Client: The target is the preprotein translocase subunit SecB-like protein from Saprospira grandis.

Target sequence: MKLKLSKTIAPEFYLKHVPKATELVEAKLNLGFKQIYPSEQARRFDIQFHLNLLVPEGYELQVVYTAIFSTEEDIDEQFKTSDFPRVNAPAIAYPFLRAFVGQLSLNAGYKALLLPSINFTEFKQ

Starting nanobody, numbered sequentially: EVQLVESGGGLVQAGDSLRLSCTASGRTSSRSSMAWFRQAPGKEREFVSVIFRSFGSTDYADSVRGRFSISADSAKNTVYLQMNSLKPEDTAVYYCAVPGPNSISNTADEEYFDHWGQGTQVTVSS

In silico complex, binder last:
């Protein structure tokens, strides 16, 4: 099965001043991800990230980030339990989220945030 | 530190409704996700529902989709689980959970969540 990343979109995000965050020694990173299989789209699935960062420069960053994938064949239950949506797709999508966060923080007048490397083979579904 | 208190459980008849509440204290942000899990006697704890409070998106286990509804009152730092059309197989202890400050995982996985309430019993008789 071949995957094509068709689009990335950040449908919602905000950056908000949080003075108490300056008490942190290091940033706090919370990142959830999930697969979405739209019911009317046999060859589409999405990886959606929910990112919450609390950063020592005194701010909070929240991002919903969606990576839209297409497949060459219809998605079945065997595909859904495979490593393609569980590991490969998140791994392909995550660098785009990293770049978005780096650009957003920099454009907001802060040091560019550098999200850590993540090994998606370490998670269970 | 985060403390979670569930309430609203009880004994009801099949077909009835219940509304569970979970209130978080000690949190600095009302925008993190909150989830419900449940554990039936002799079974593993399973995902029920999650709400991402910052933007209001929700997800449900297939077994409850269309019958259960999760919502939030951010001002009270409280999340609700409205359970309609209850079945005997919904009998379980229901737990609320929140992710830790450095949680990275799939949002339906227990490993995403670091803090858990004590649980509230829901019993559905036939």
């Amino acid at each position: 099965m071949k995957l094509k990343l068709s689009k990335t979109i950040a449908p919602e995000f905000y950056l908000k001043h949080v003075p108490k965050a300056t008490e942190l020694v290091e940033a706090k990173l919370n990142l959830g991800f999930k697969q979405i299989y739209p019911s009317e789209q046999a060859r589409r699935f999405d990886i959606q990230f929910h990112l919450n960062l609390l950063v020592p420069e005194g701010y909070e960053l929240q991002v919903v980030y969606t990576a839209i994938f297409s497949t060459e064949e219809d998605i079945d239950e065997q595909f859904k339990t495979s490593d393609f949506p569980r590991v490969n797709a998140p791994a392909i999508a995550y660098p785009f989220l990293r770049a978005f966060v780096g650009q957003l923080s920099l454009n907001a007048g802060y040091k560019a945030l550098l999200l850590p490397s993540i090994n998606f083979t370490e998670f269970k579904q | 530190e985060v403390q979670l208190v569930e309430s609203g459980g009880g004994l009801v008849q099949a077909g009835d409704s219940l509304r569970l509440s979970c209130t978080a204290s000690g949190r600095t942000s009302s925008r993190s996700s909150m989830a419900w899990f449940r554990q039936a006697p002799g079974k593993e704890r399973e995902f029920v529902s999650v709400i991402f409070r910052s933007f209001g998106s929700t997800d449900y286990a297939d077994s409850v989709r269309g019958r259960f509804s999760i919502s939030a009152d951010s001002a009270k730092n409280t999340v609700y689980l409205q359970m309609n059309s209850l079945k005997p197989e919904d009998t379980a202890v229901y737990y609320c959970a929140v992710p830790g400050p450095n949680s990275i995982s799939n949002t339906a996985d227990e490993e995403y969540f670091d803090h858990w309430g004590q649980g509230t019993q829901v019993t559905v008789s036939s």

Consultant: All structures and outcomes here are computed predictions, untested by experiment.

Client: The first trial is Pro99→Val in the binder's CDR3, where proline rests against target Asn30. Should it be considered a gain-of-binding variant?

Consultant: No, it is predicted to lose heavily against the starting design, our baseline. The binder docks differently, and valine finds no lasting contact. Proline may help set the loop's shape.

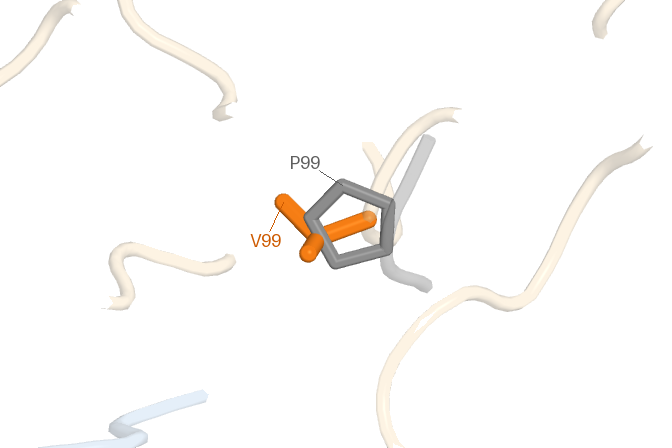
Pro99→Val, with no target residue near enough to draw; close-ups show old side chains in gray, new ones in orange and target residues in blue. The close-ups each come from a single predicted structure, whose polar contacts are dashed; the discussion ignores those that don't recur across predictions.

Client: In CDR3, Asn102 touches target Lys28 and hydrogen-bonds to Leu29's backbone, while Asn106 touches target Phe33 and bonds to Gln35. Does binding survive Asn102→Trp + Asn106→Gln intact?

Consultant: No, predicted binding weakens sharply, and no reliable pose emerges. Both sites may need short polar side chains, though either edit could be responsible.

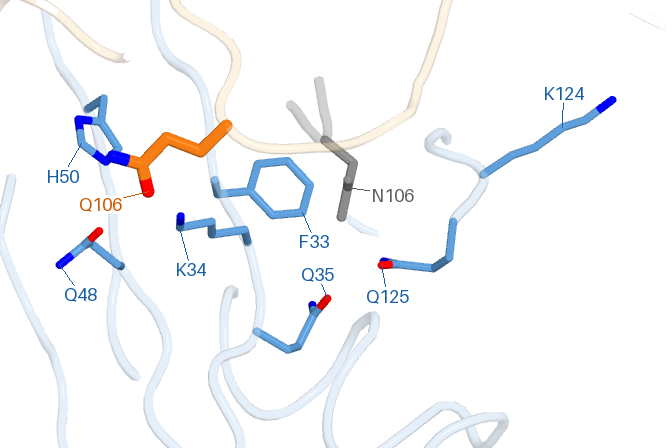
Asn106→Gln with target Phe33, Lys34 and Gln35.

Client: Next is Ser29→Gly + Arg31→Gly + Phe52→Val + Pro99→Asp. CDR1's Ser29 has no stable contact, but Arg31 bonds to target Tyr14 and Glu60. CDR2's Phe52 lies against target His50, and Pro99 against Asn30. Is this predicted to improve on the baseline?

Consultant: No, it is a large step backward, with the binder's placement uncertain. Removing a salt bridge and an aromatic contact together plausibly costs too much.

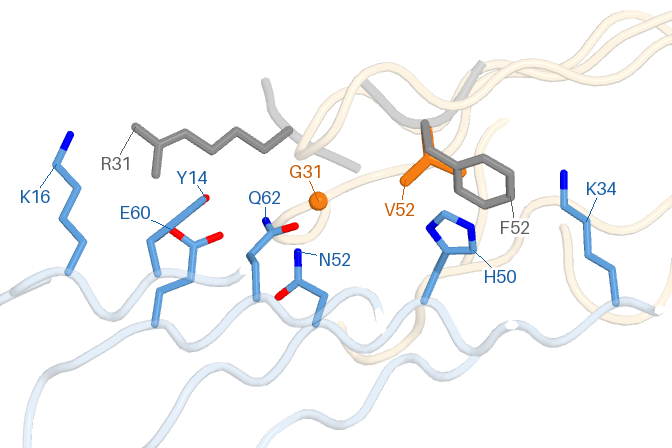
Arg31→Gly and Phe52→Val with target Tyr14, His50 and Glu60.

Client: CDR2's Ser54 hydrogen-bonds to target Gln62, and CDR3's Asp109 grazes target Lys124. Does Ser54→Ala + Asp109→Glu count as a gain of binding?

Consultant: No, the prediction is a loss. In a different pose, Ala54 makes a backbone bond with target Asn119 and Glu109 a salt bridge with target Lys28. Losing serine's hydroxyl may loosen the original arrangement.

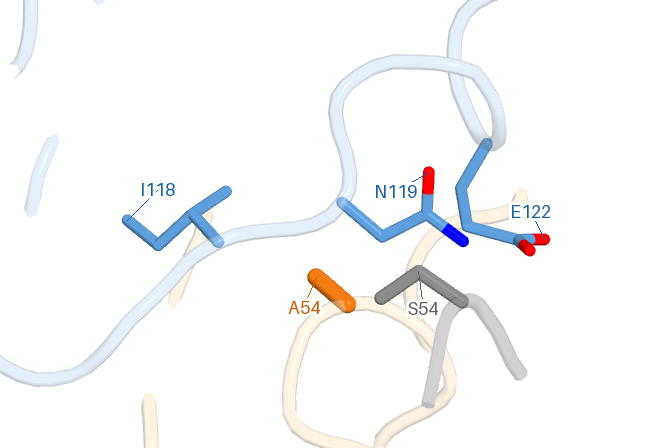
Ser54→Ala with target Ile118, Asn119 and Glu122.

Client: In CDR3, Ser103 makes backbone hydrogen bonds with target Asn30 and Leu31, while Glu111 only brushes target Lys124. Does binding hold up under Ser103→Gly + Glu111→Gln?

Consultant: No, it is expected to weaken greatly, and no convincing pose remains. Glycine can form the same backbone bonds, but its flexibility may unsettle the loop. The lost charge could also matter.

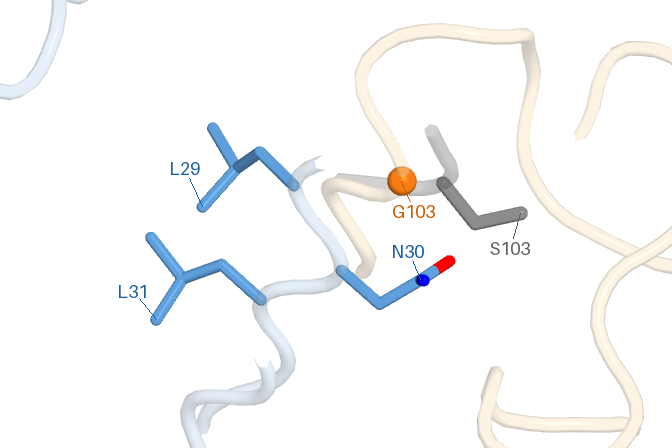
Ser103→Gly with target Leu29, Asn30 and Leu31.

Client: Now Pro101→Ala + Asn102→Thr + Ile104→Val + Tyr112→Leu, all in CDR3. The first two contact target Lys28 and Leu29. Ile104 nestles among target Leu29, Leu31, Ile118 and Phe123, and Tyr112 covers target Asn30 through Gly32, bonding to Asn30. Is that a predicted improvement?

Consultant: No, a major setback, without a dependable pose. Smaller side chains probably surrender hydrophobic packing, and leucine lacks tyrosine's hydroxyl.

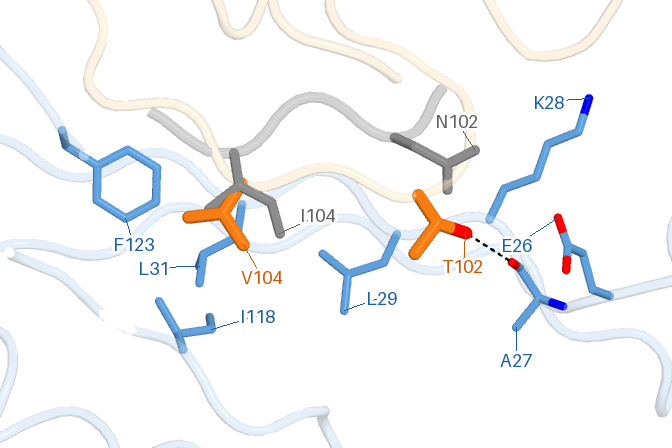
Ile104→Val and Asn102→Thr with target Lys28, Leu29, Leu31, Ile118 and Phe123.

Client: Should Ser29→Thr + Phe52→Tyr + Ser54→Thr + Gly100→Arg be considered a gain? Ser29 is free of the target, Phe52 meets its His50, Ser54 its Gln62, and CDR3's Gly100 bonds through its backbone to target Asn30.

Consultant: No, the computed loss is large. Tyr52 still meets His50, but Thr54 touches Gln62 without bonding, and Arg100 hardly reaches Asn30. Binder Asp59 gains contact with target Lys34, while Arg31 loses its salt bridge to target Glu60. The bulkier residues may nudge the interface out of alignment.

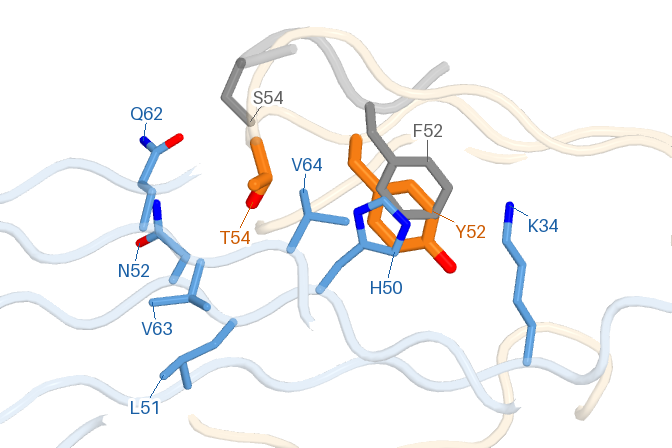
Ser54→Thr and Phe52→Tyr with target His50, Asn52 and Gln62.

Client: CDR2's Ser57 skims target His50. Ser103 and Tyr112 hold the target around Asn30, and CDR3's Thr107 lies on target Gly32 and Phe33, pairing backbones with the latter. Does binding survive Ser57→His + Ser103→Leu + Thr107→Phe + Tyr112→Leu?

Consultant: No, it falls steeply in the prediction, and the docking is unresolved. Phenylalanine may be too large so close to the target's strand, but no edit is isolated.

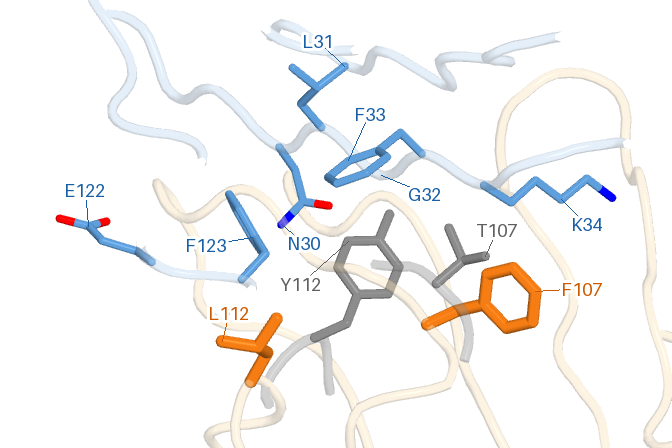
Thr107→Phe and Tyr112→Leu with target Asn30 through Phe33.

Client: Would Asp109→Arg alone be expected to beat the baseline? The aspartate only grazes target Lys124.

Consultant: No, it is a step backward. The pose changes, and arginine has no persistent partner. Charge reversal near a lysine may be unfavorable, though so faint a contact explains little.

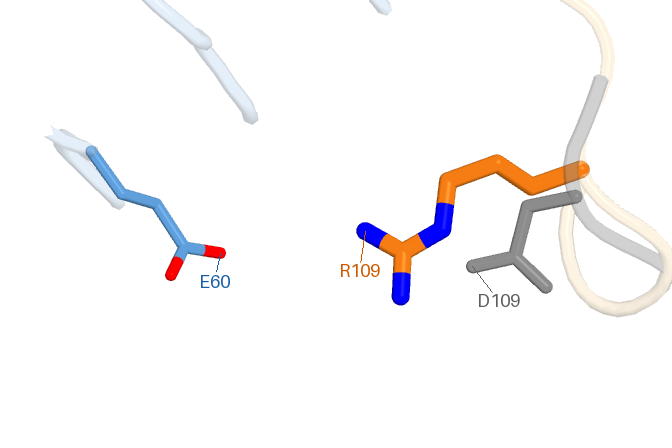
Asp109→Arg with target Glu60.

Client: Is Arg31→Phe + Gly100→Val + Pro101→Val + Ser105→Phe a gain-of-binding variant? Arg31 holds target Tyr14 and Glu60, and Gly100 and Pro101 contact target Lys28 through Asn30. CDR3's Ser105 pairs backbones with target Leu31 and Phe33 and touches Phe123.

Consultant: No, it loses predicted binding. The pose shifts: Phe31 settles on target Lys28 through Asn30 and Asn52 through Leu54, and Phe105 keeps its backbone bonds. Neither valine holds a contact, and binder Ser54 and Ser103 lose hydrogen bonds. The new packing apparently cannot replace the lost polar anchors.

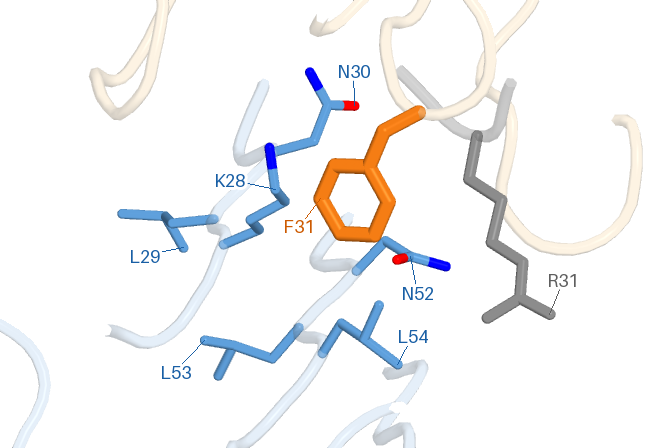
Arg31→Phe with target Lys28, Asn30, Asn52 and Leu54.

Client: Thr107 lies on target Gly32 and Phe33, with a backbone bond to Phe33. Does binding survive Thr107→Ala intact?

Consultant: Yes, and it is predicted to improve, making this the new baseline. Alanine keeps the backbone bond and the Gly32 contact. Binder Phe52 now touches target Lys34, and Ser57 and Thr58 hydrogen-bond to that lysine. Trimming the branched side chain probably lets CDR2 settle closer.

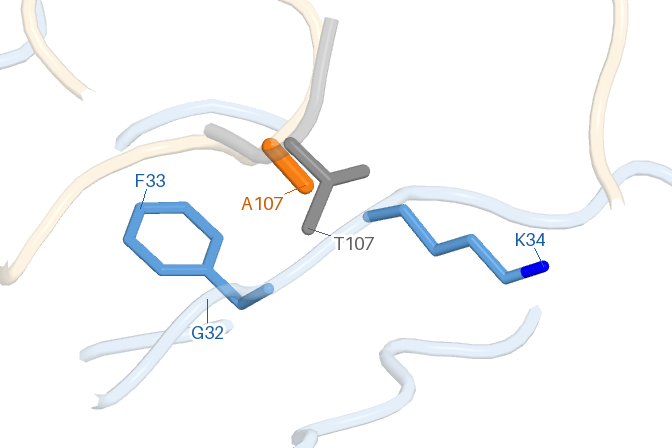
Thr107→Ala with target Gly32, Phe33 and Lys34.

Client: CDR1's Ser33 has no regular target partner, and Ser57 now bonds to target Lys34. Is Ser33→Ala + Ser57→Thr a predicted improvement on that baseline?

Consultant: Yes, and both edits carry forward. Ala33 still makes no lasting contact, while Thr57 rests on target His50. Target Lys34 trades its bonds with binder positions 57 and 58 for a salt bridge with Asp59 and packing against Ala107. Binder Pro101 adds a backbone bond with target Asn30. The charge pairing may help, though credit cannot be divided between the edits.

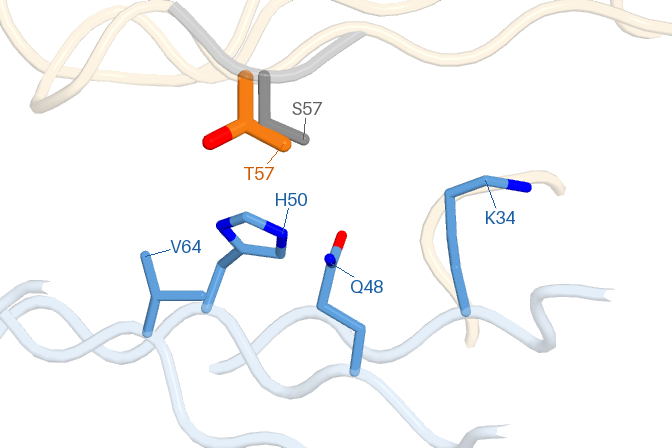
Ser57→Thr with target Lys34, Gln48, His50 and Val64.

Client: In this baseline, Ser54 bonds to target Asn52 and Gln62, and Ser103 to target Leu31's backbone. Pro99 and CDR3's Ala108 just brush target Asn30 and Lys34, respectively. Should Ser54→Gln + Pro99→Thr + Ser103→Asn + Ala108→Ser be considered a gain?

Consultant: Yes, it gains predicted binding, and all four join the baseline. Gln54 reaches target Tyr14 with a hydrogen bond while lying against Gln62. Thr99 bonds to Asn30, Ser108 bonds to Lys34, and Asn103 keeps the backbone pairing. Framework Asp62 also forms a salt bridge with target Lys80.

Turning marginal contacts into hydrogen bonds likely helps. Threonine resembles valine in shape but has a hydroxyl, which may explain their different fates at 99, although the surrounding edits differ too.

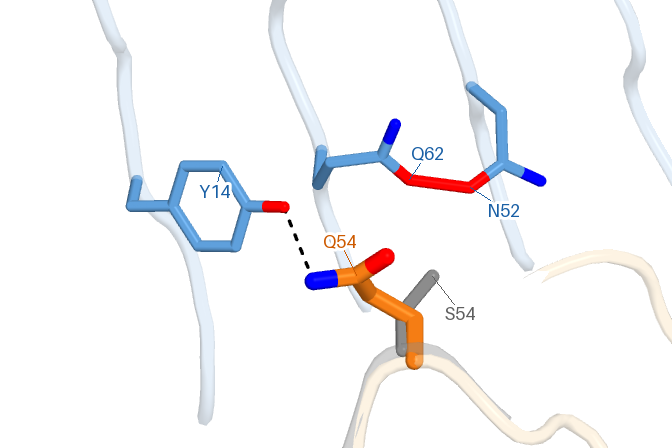
Ser54→Gln with target Tyr14, Asn52 and Gln62.

Client: CDR2's Phe55 sits among target Glu12, Phe13, Tyr14, Gln62 and Val64. Thr57 meets target His50, Asn106 meets Phe33 and Gln35, and Tyr112 covers Asn30 through Gly32. Does binding withstand Phe55→Val + Thr57→Arg + Asn106→Leu + Tyr112→Arg?

Consultant: No, modelled binding drops sharply, leaving no trustworthy pose. Losing two broad aromatic contacts is a likely cause, and leucine cannot reproduce asparagine's side-chain hydrogen bond.

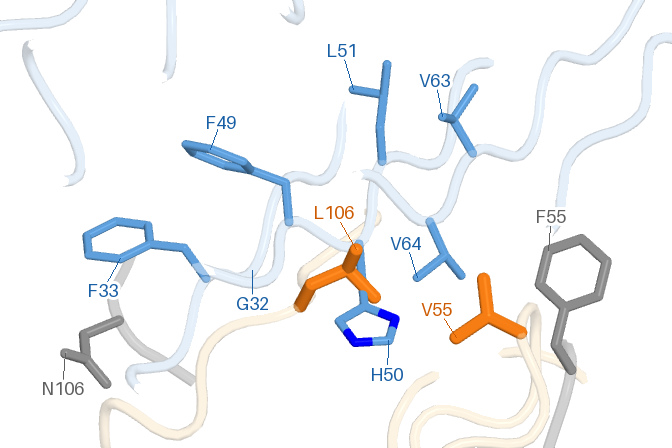
Phe55→Val and Asn106→Leu with target Phe33, His50 and Val64.

Client: Is Phe52→Thr + Asn102→Trp + Ser105→Phe + Asn106→Glu expected to outdo the baseline? Phe52 touches target Lys34 and His50, and the others line the target's Lys28 to Gln35 strand, with Ser105 also against Phe123.

Consultant: No, it falls far behind, with no clear docking. Bulky rings may disrupt the strand pairing while threonine gives up packing, but the causes cannot be separated.

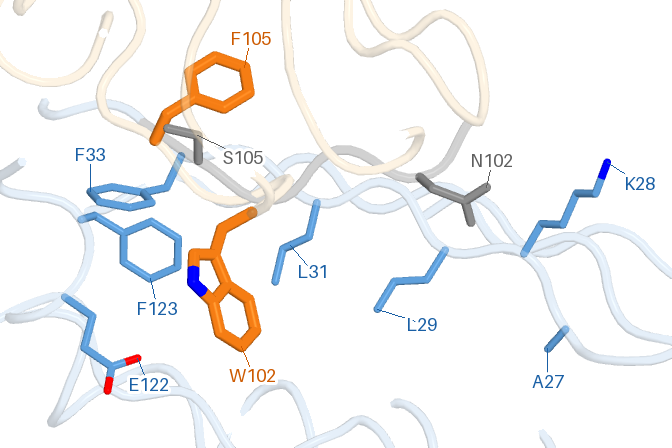
Ser105→Phe and Asn102→Trp with target Lys28, Leu29, Leu31 and Phe123.

Client: Gly100's backbone bonds to target Asn30, and Ser105 contacts target Leu31, Phe33 and Phe123. Does Gly100→Phe + Ser105→Ala count as a gain?

Consultant: No, predicted binding declines, so the baseline stands. Both positions keep their contacts, while backbone pairing with target Leu29 moves from binder Pro101 to Asn102 and Asn103. Those contacts do not clearly explain the loss, though replacing glycine may strain the loop.

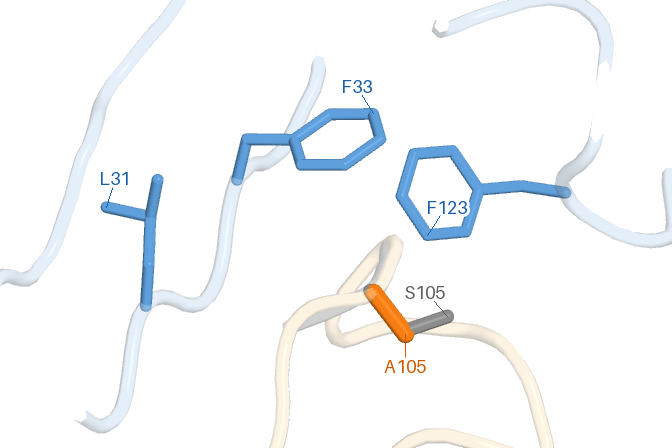
Ser105→Ala with target Leu31, Phe33 and Phe123.

Client: Which design is best overall?

Consultant: The one carrying Ser33→Ala + Ser54→Gln + Ser57→Thr + Pro99→Thr + Ser103→Asn + Thr107→Ala + Ala108→Ser. It is predicted to bind far better than the start, with a confidently modelled interface.

Final sequence: EVQLVESGGGLVQAGDSLRLSCTASGRTSSRSAMAWFRQAPGKEREFVSVIFRQFGTTDYADSVRGRFSISADSAKNTVYLQMNSLKPEDTAVYYCAVTGPNNISNASDEEYFDHWGQGTQVTVSS

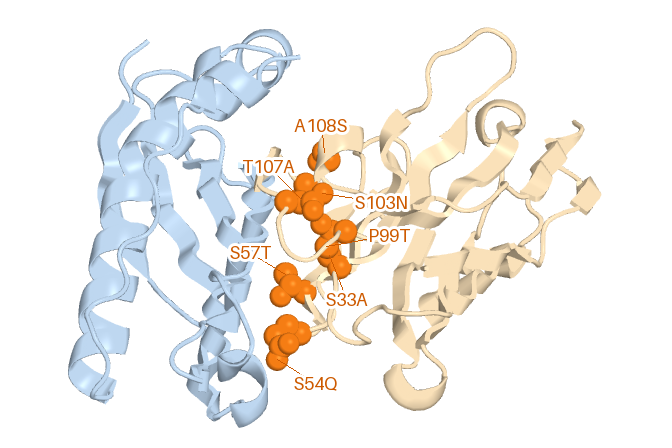
The final complex, with the target pale blue, the binder pale orange and side chains that differ from the start as orange spheres.

Client: What does this target want from a binder?

Consultant: The predictions favor a CDR3 that pairs its backbone with the target's Leu29 to Phe33 strand. Binder Ile104 fills the hydrophobic patch by target Ile118 and Phe123, and position 107 does better as alanine than threonine. Short polar residues at 99, 102, 106 and 108 supply hydrogen bonds, while Tyr112 covers the strand.

Outside CDR3, they favor aromatics at binder 52 and 55, against target His50 and the surface around Tyr14, with Gln54 bonding to that tyrosine. Binder Arg31, Asp59, Asp62 and Asp109 pair with target Glu60, Lys34, Lys80 and Arg86, respectively.

The predictions argue against valine at 99, arginine at 109, replacing Gly100, crowding the strand with bulky side chains, and removing the aromatics. Only the first two rest on single edits, so the others are less certain.